# Reading a minibinder's interface with ribosomal protein uS8c

The binder covers a patch of beta strands and loops on small ribosomal subunit protein uS8c from Nephroselmis olivacea, a surface where hydrophobic side chains lie beside charged ones.

Target sequence: MIQDTIADMLTRIRNANAMRIYTVCMPMTSVAREIAVILETEGWIDSWKEASVNSLILRLKYRGAKQQPILTGLRRVSRSGCRVYVSAKEVPKVLGGMGTAIISTSKGIMTDREARNHRLGGEVICLIW

Starting binder, 72 residues: GESRIVRPRLKDGTRVRALVLALPGEPGDLVWIRYRPEDAGPGSSRSVVVRAPEDYDEVFSPEFVRAVIDAQ

The predicted pose of the binder on its target:
Amino acid sequence: MIQDTIADMLTRIRNANAMRIYTVCMPMTSVAREIAVILETEGWIDSWKEASVNSLILRLKYRGAKQQPILTGLRRVSRSGCRVYVSAKEVPKVLGGMGTAIISTSKGIMTDREARNHRLGGEVICLIW
Amino acid sequence: GESRIVRPRLKDGTRVRALVLALPGEPGDLVWIRYRPEDAGPGSSRSVVVRAPEDYDEVFSPEFVRAVIDAQ
């Protein structure tokens, strides 16, 4: 039985957000790193780094004195046994652009906006908002 | 939830065939809407994901989004 490392990553982030923890650690994989790059570039997390062999560390963002998480939701879309693919035209716009879909394309893992700009379809990995 | 087909008009007046899909997993406050012009084939489909009528949506009216969410 193969573990879903992407789902594990999203769960760790979700749990940390609920507890208002700033630092999240997980096993490093190429896909996890690429997702972390997108999360940082799009402003969902403060930063990420590789620590020691096979460790990925994310620094989460919170807003205001109440520590409202910047990352309010994460949802795994495509998974083993139920893959979800879209053509370039079908790449979803999430919450009018306030959210992001992460797409695995032939040219790499990218945001819904990047996929549309490159006219690429692919597998919808997850939704972030 | 189950998917359903509706035929609304977009903000620009275009009549479309829309398939409303519930997303699996966490509580179903997100709705995936796949749509295409009524007279076009499946290859013309596009998608949006919406949460609430107050969310910005360039394609569908707030009234339609509210109706879709309320039907969940």

At the start, the binder's fourth strand pairs with the backbone of target Lys93 and Leu95. Binder Trp32 rests on target Val84, Val86, Pro92 and Val124, while binder Asp29, Arg34 and Glu58 form salt bridges with target Arg75, Glu90 and Lys93, respectively.

All structures and outcomes here are computed predictions, and real binding may differ. Each candidate edits the running best, initially the starting binder, and is compared with it.

## 1. Leu23Met

Does Leu23Met cost us anything in predicted binding?

Result: No, it holds about level. Leu23, in the binder's second strand, grazes target Arg75 and Leu127. The flexible methionine packs against Arg75, apparently an even trade, and is not kept.

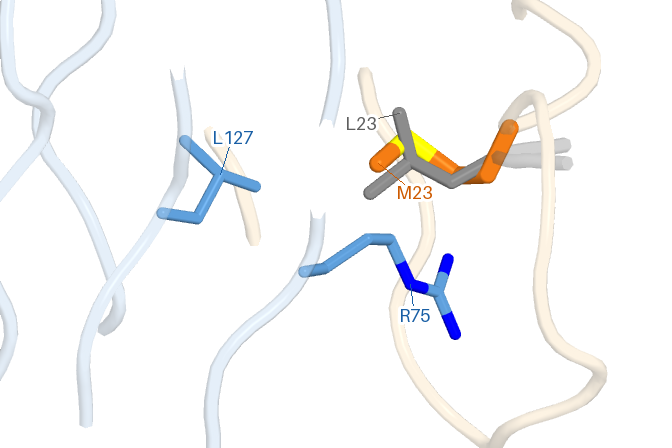
Leu23Met near target Arg75 and Leu127, with the old side chain gray, the new one orange and target residues blue. Throughout, dashed lines are the polar contacts of just the one model drawn; the text counts only contacts that most of the models share.

## 2. Ser47Lys + Val50Leu

How would you summarise the effect of Ser47Lys + Val50Leu?

Result: Greatly reduced predicted binding, with no reliable placement on the target. Both positions lie in the fourth strand. Ser47 packs against target Pro92 and hydrogen-bonds to the backbone of Glu90 and Lys93, while Val50 only brushes target Leu95. Lysine may be too large here, but either edit could be responsible.

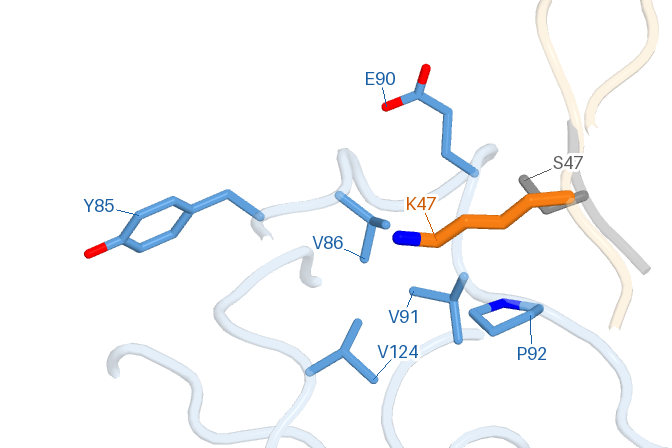
Ser47Lys, laid onto the earlier pose, near target Val86, Glu90 and Pro92.

## 3. Leu30Trp + Tyr56Ala

If the running best acquires Leu30Trp + Tyr56Ala, which way does binding move?

Result: Downward, the model predicts, and the pose becomes uncertain. Leu30, in the third strand, packs against target Trp129, where a bulky ring may not fit. Loop residue Tyr56 has no lasting target contact, though removing its ring could affect the binder's fold.

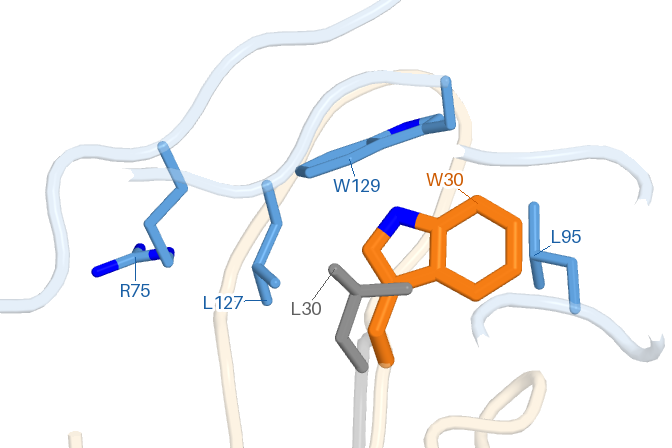
Leu30Trp near target Arg75, Leu95, Leu127 and Trp129.

## 4. Arg51His

Is Arg51His expected to enhance affinity, reduce it or leave it alone?

Result: Affinity-reducing, as modelled. Arg51, in the fourth strand, lies against target Leu95. With the shorter, mostly uncharged histidine, no convincing pose emerges, so arginine's reach or charge may matter.

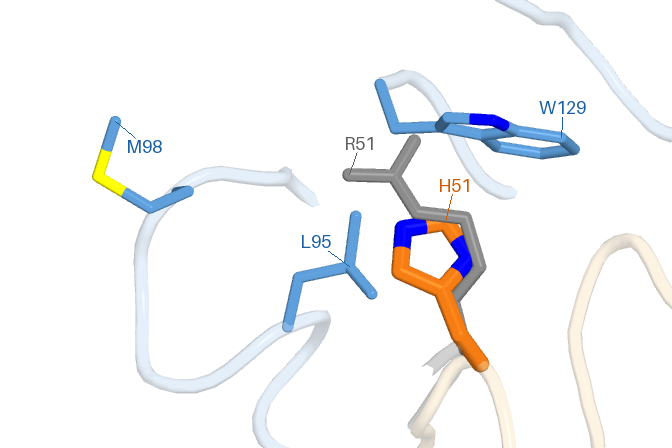
Arg51His near target Leu95, Met98 and Trp129.

## 5. Ser47Thr

What happens to binding in the Ser47Thr variant?

Result: It is predicted to fall sharply, and the binder cannot be placed with confidence. Threonine keeps the hydroxyl and adds only a methyl group. Together with the lysine candidate, this suggests very little room beside target Glu90 and Pro92.

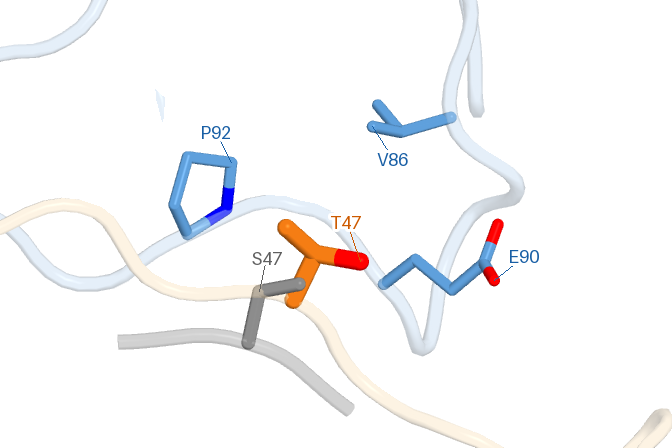
Ser47Thr, laid onto the earlier pose, near target Val86, Glu90 and Pro92.

## 6. Arg46Asn + Val49Asp

Does Arg46Asn + Val49Asp cost us anything?

Result: Yes, a great deal of predicted binding, along with any dependable pose. In the fourth strand, Arg46 only skims target Lys89 and Glu90. Val49 packs against target Pro92, Val94 and Leu127 and pairs with the backbone of Lys93 and Leu95. Burying a charge there is the likelier cause, though neither edit is tested alone.

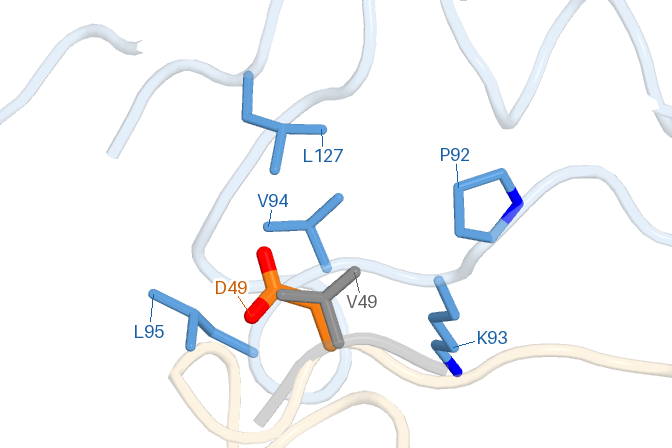
Val49Asp, laid onto the earlier pose, among target Pro92, Lys93, Val94, Leu95 and Leu127.

## 7. Leu30Phe

How would you sum up Leu30Phe?

Result: Reduced predicted binding, with the docking left unresolved. Both aromatic replacements fare worse, this one without an accompanying edit. The space beside target Trp129 seems to suit leucine's branched side chain better than a flat ring.

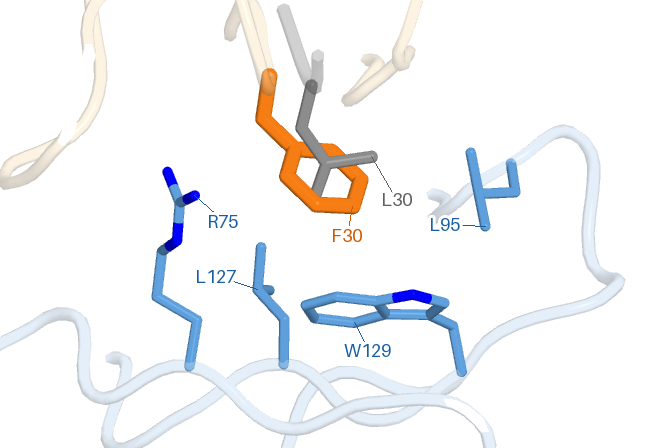
Leu30Phe near target Arg75, Leu95, Leu127 and Trp129.

## 8. Leu23Val + Pro27Asp

Suppose the running best acquires Leu23Val + Pro27Asp: where does binding go?

Result: Far upward, by prediction, and both edits are carried forward. Val23 packs against target Arg75 and Leu127, which leucine only grazed. In the binder's loop, Pro27 has no steady contact and Asp27 just reaches target Thr72.

Binder Arg34 gains a hydrogen bond to the backbone of target Tyr85, while binder Ser47 loses its contacts with target Pro92 and Lys93. These shifts do not reveal which edit matters more.

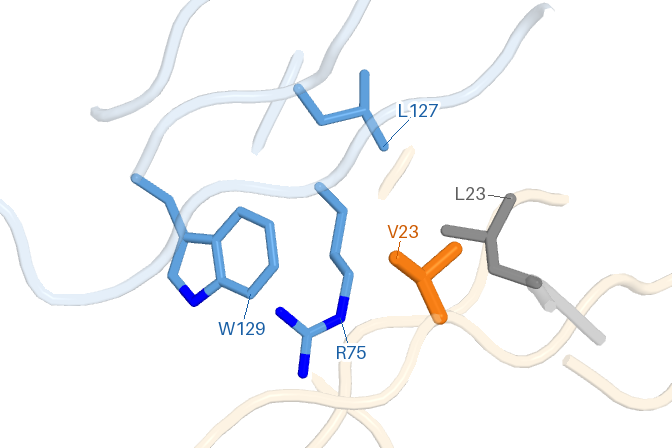
Leu23Val near target Arg75, Leu127 and Trp129.

## 9. Val23Leu

How would you categorise Val23Leu for affinity?

Result: Affinity-enhancing, as computed, and it becomes the running best. The restored leucine trades valine's packing for a backbone hydrogen bond to target Arg75. Binder Asp27 now forms a salt bridge with target Arg14, packs against Gly73 and hydrogen-bonds to the backbone of Leu74. Binder Leu30 loses contact with target Leu95.

Leucine may let the loop settle more favorably. Only Pro27Asp now separates this design from the start, so that edit accounts for the net gain.

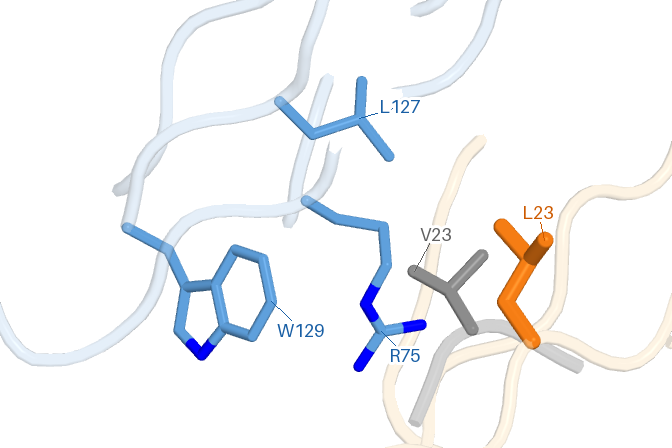
Val23Leu near target Arg75, Leu127 and Trp129.

## 10. Arg51Phe

What becomes of binding with Arg51Phe?

Result: It is expected to drop steeply. Phenylalanine still packs against target Leu95. Binder Ser47 gains contacts with target Glu90, Pro92 and Lys93, while binder Val49 loses Pro92. The strand seems to shift, but the contacts do not explain so large a loss.

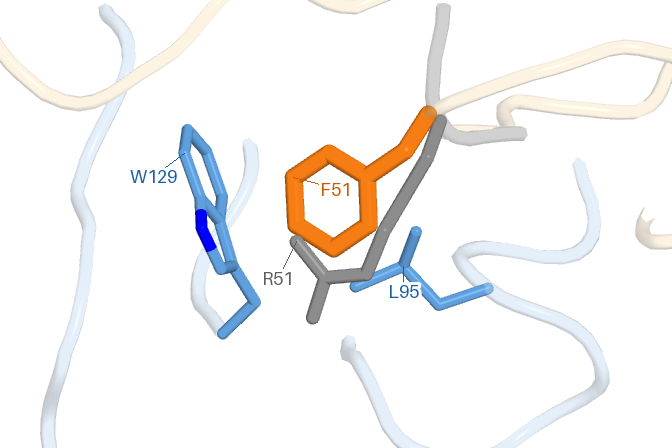
Arg51Phe near target Leu95 and Trp129.

## 11. Pro24Leu + Asp27Asn

Is there a binding cost to Pro24Leu + Asp27Asn?

Result: Yes, a large one in the model. In the loop, Leu24 packs against target Arg75 and Leu127 but lacks Pro24's backbone hydrogen bond to Arg75. Asp27 bridges target Arg14 and Arg75 and touches Gly73, Leu74 and Trp129, whereas neutral Asn27 holds no steady contact.

Binder Gly28 also loses its backbone bond to target Arg75, though binder Leu30 regains target Leu95. Lost charge and lost proline rigidity could both contribute.

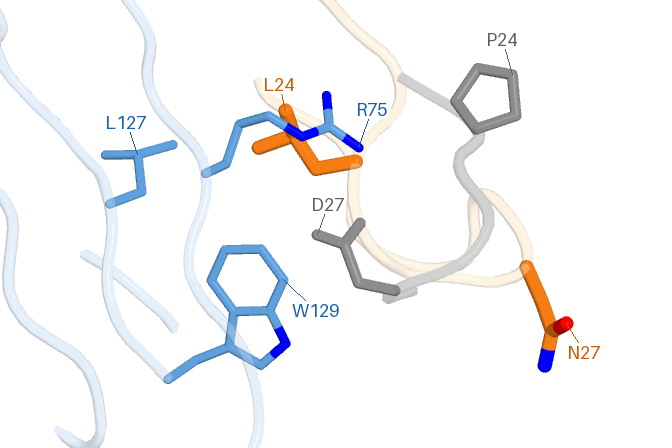
Asp27Asn and Pro24Leu, with the old binder laid onto the new pose, near target Arg75, Leu127 and Trp129.

## 12. Leu23Tyr + Arg46Lys

In brief, what does Leu23Tyr + Arg46Lys do?

Result: It greatly reduces predicted binding. Tyr23 packs against target Arg75, but the backbone bonds to that arginine from binder positions 23 and 28 disappear. Lys46 grazes target Lys89 and no longer reaches Glu90, while binder Ser47 gains packing against target Glu90 and Pro92. The ring may displace the loop, although its effect is not isolated.

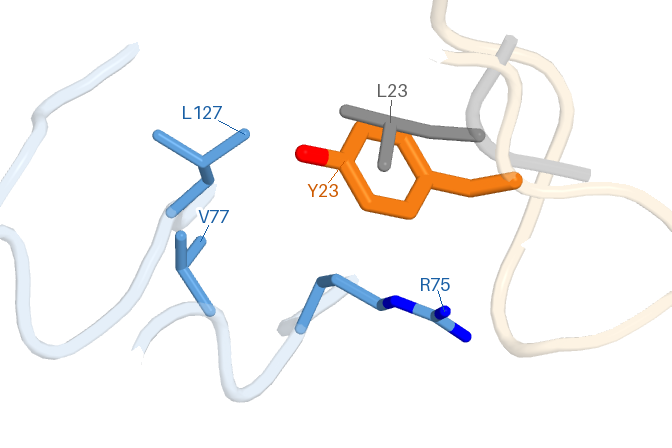
Leu23Tyr near target Arg75, Val77 and Leu127.

## 13. Asp27Glu

If the running best takes on Asp27Glu, in which direction does binding move?

Result: Far downward, the model suggests. Glutamate keeps the salt bridge to target Arg14 and packs against Arg14, Thr72 and Gly73, but loses Arg75, Leu74 and Trp129. Binder Gly28 also lets go of target Arg75. Charge alone seems insufficient, as the extra methylene probably misplaces the carboxylate.

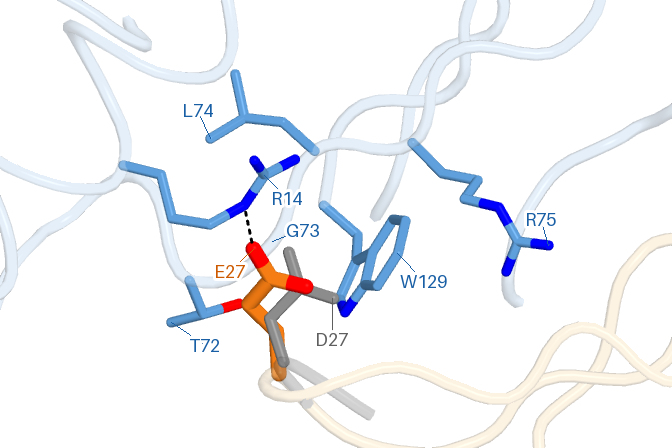
Asp27Glu near target Arg14, Thr72, Gly73, Leu74, Arg75 and Trp129.

## 14. Arg46Lys + Arg51Met

Which affinity category fits Arg46Lys + Arg51Met?

Result: Strongly affinity-reducing, by prediction. Lys46 again only skims target Lys89. Met51 keeps target Leu95 and adds Trp129, and binder Ser47 gains contacts with target Glu90, Pro92 and Lys93. The added contacts leave the loss unexplained, though it fits a preference for arginine at binder position 51.

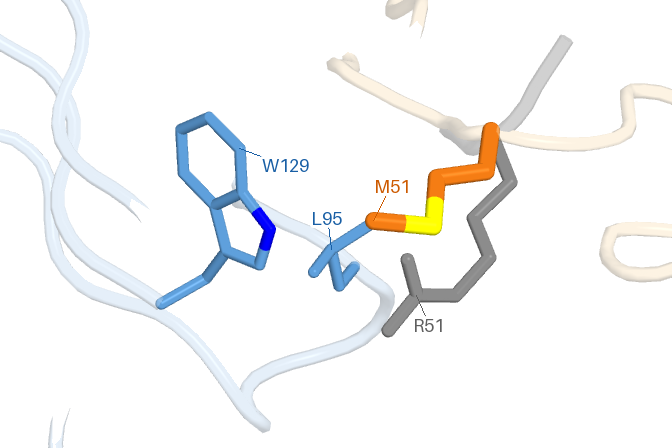
Arg51Met near target Leu95 and Trp129.

## 15. Glu26Met + Arg46Tyr

What happens to binding with Glu26Met + Arg46Tyr?

Result: Predicted binding falls a long way, and no trustworthy pose remains. Loop residue Glu26 only brushes target Arg14, and Arg46 is similarly marginal beside target Lys89 and Glu90. Removing two charges near oppositely charged partners may matter, but such light contacts cannot settle the cause.

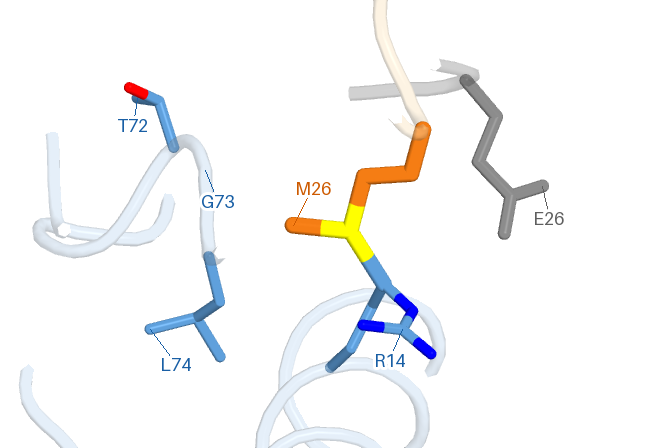
Glu26Met near target Arg14, Thr72, Gly73 and Leu74.

## 16. Arg51Ile

Does Arg51Ile cost us any binding?

Result: Yes, the predicted loss is large, and the binder's position becomes uncertain. Isoleucine might seem a natural partner for target Leu95, yet it fares poorly, like histidine, phenylalanine and methionine. Arginine's long, charged side chain probably supplies something beyond that packing.

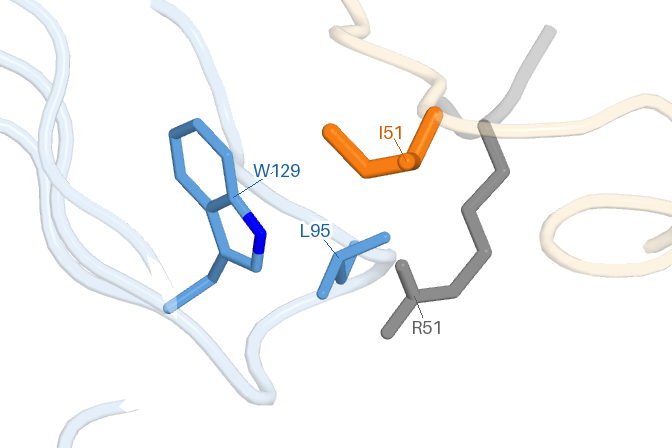
Arg51Ile near target Leu95 and Trp129.

## 17. Asp27Ala

How would you summarise Asp27Ala?

Result: Much weaker predicted binding. Without a carboxylate, both salt bridges and the hydrogen bond to target Leu74 vanish, and alanine merely grazes target Thr72. Binder Gly28 again loses target Arg75, suggesting that aspartate also holds the neighboring backbone in place.

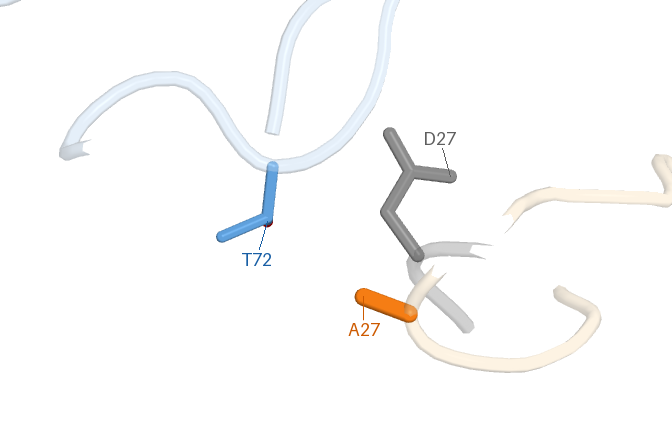
Asp27Ala, with the old binder laid onto the new pose, near target Thr72.

## What this target wants from a binder

The overall best is candidate 9, which differs from the start only by Pro27Asp. It has a confidently modelled interface and far better predicted binding.

Final sequence: GESRIVRPRLKDGTRVRALVLALPGEDGDLVWIRYRPEDAGPGSSRSVVVRAPEDYDEVFSPEFVRAVIDAQ

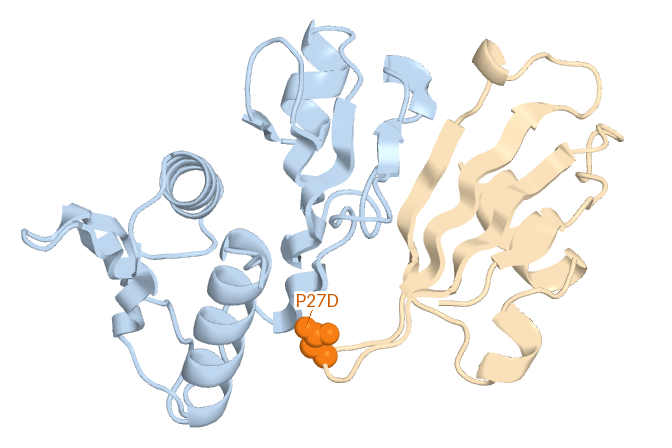
The final complex, with the target pale blue, the binder pale orange and the side chain that differs from the start shown as orange spheres.

The predictions favor a short, acidic aspartate at binder position 27, bridging target Arg14 and Arg75. Around it, the backbones of binder Leu23, Pro24 and Gly28 hydrogen-bond to target Arg75.

They also favor leucine at binder position 30 against target Trp129, small Ser47 beside target Glu90, and Arg51 over target Leu95. Hydrophobic Val49 pairs with the target's backbone and packs against its Pro92, Val94 and Leu127. Binder Trp32 covers a hydrophobic patch and binder Arg34 engages target Tyr85 and Glu90, although neither is tested by an edit.

The predictions argue against lengthening or neutralising Asp27, placing rings at binder position 30, enlarging Ser47 or replacing Arg51. On the weaker evidence of paired edits, they also discourage a charge at binder position 49 and a ring at 23. Extra hydrophobic contact is not expected to help when it costs the loop its hydrogen bonds and salt bridges.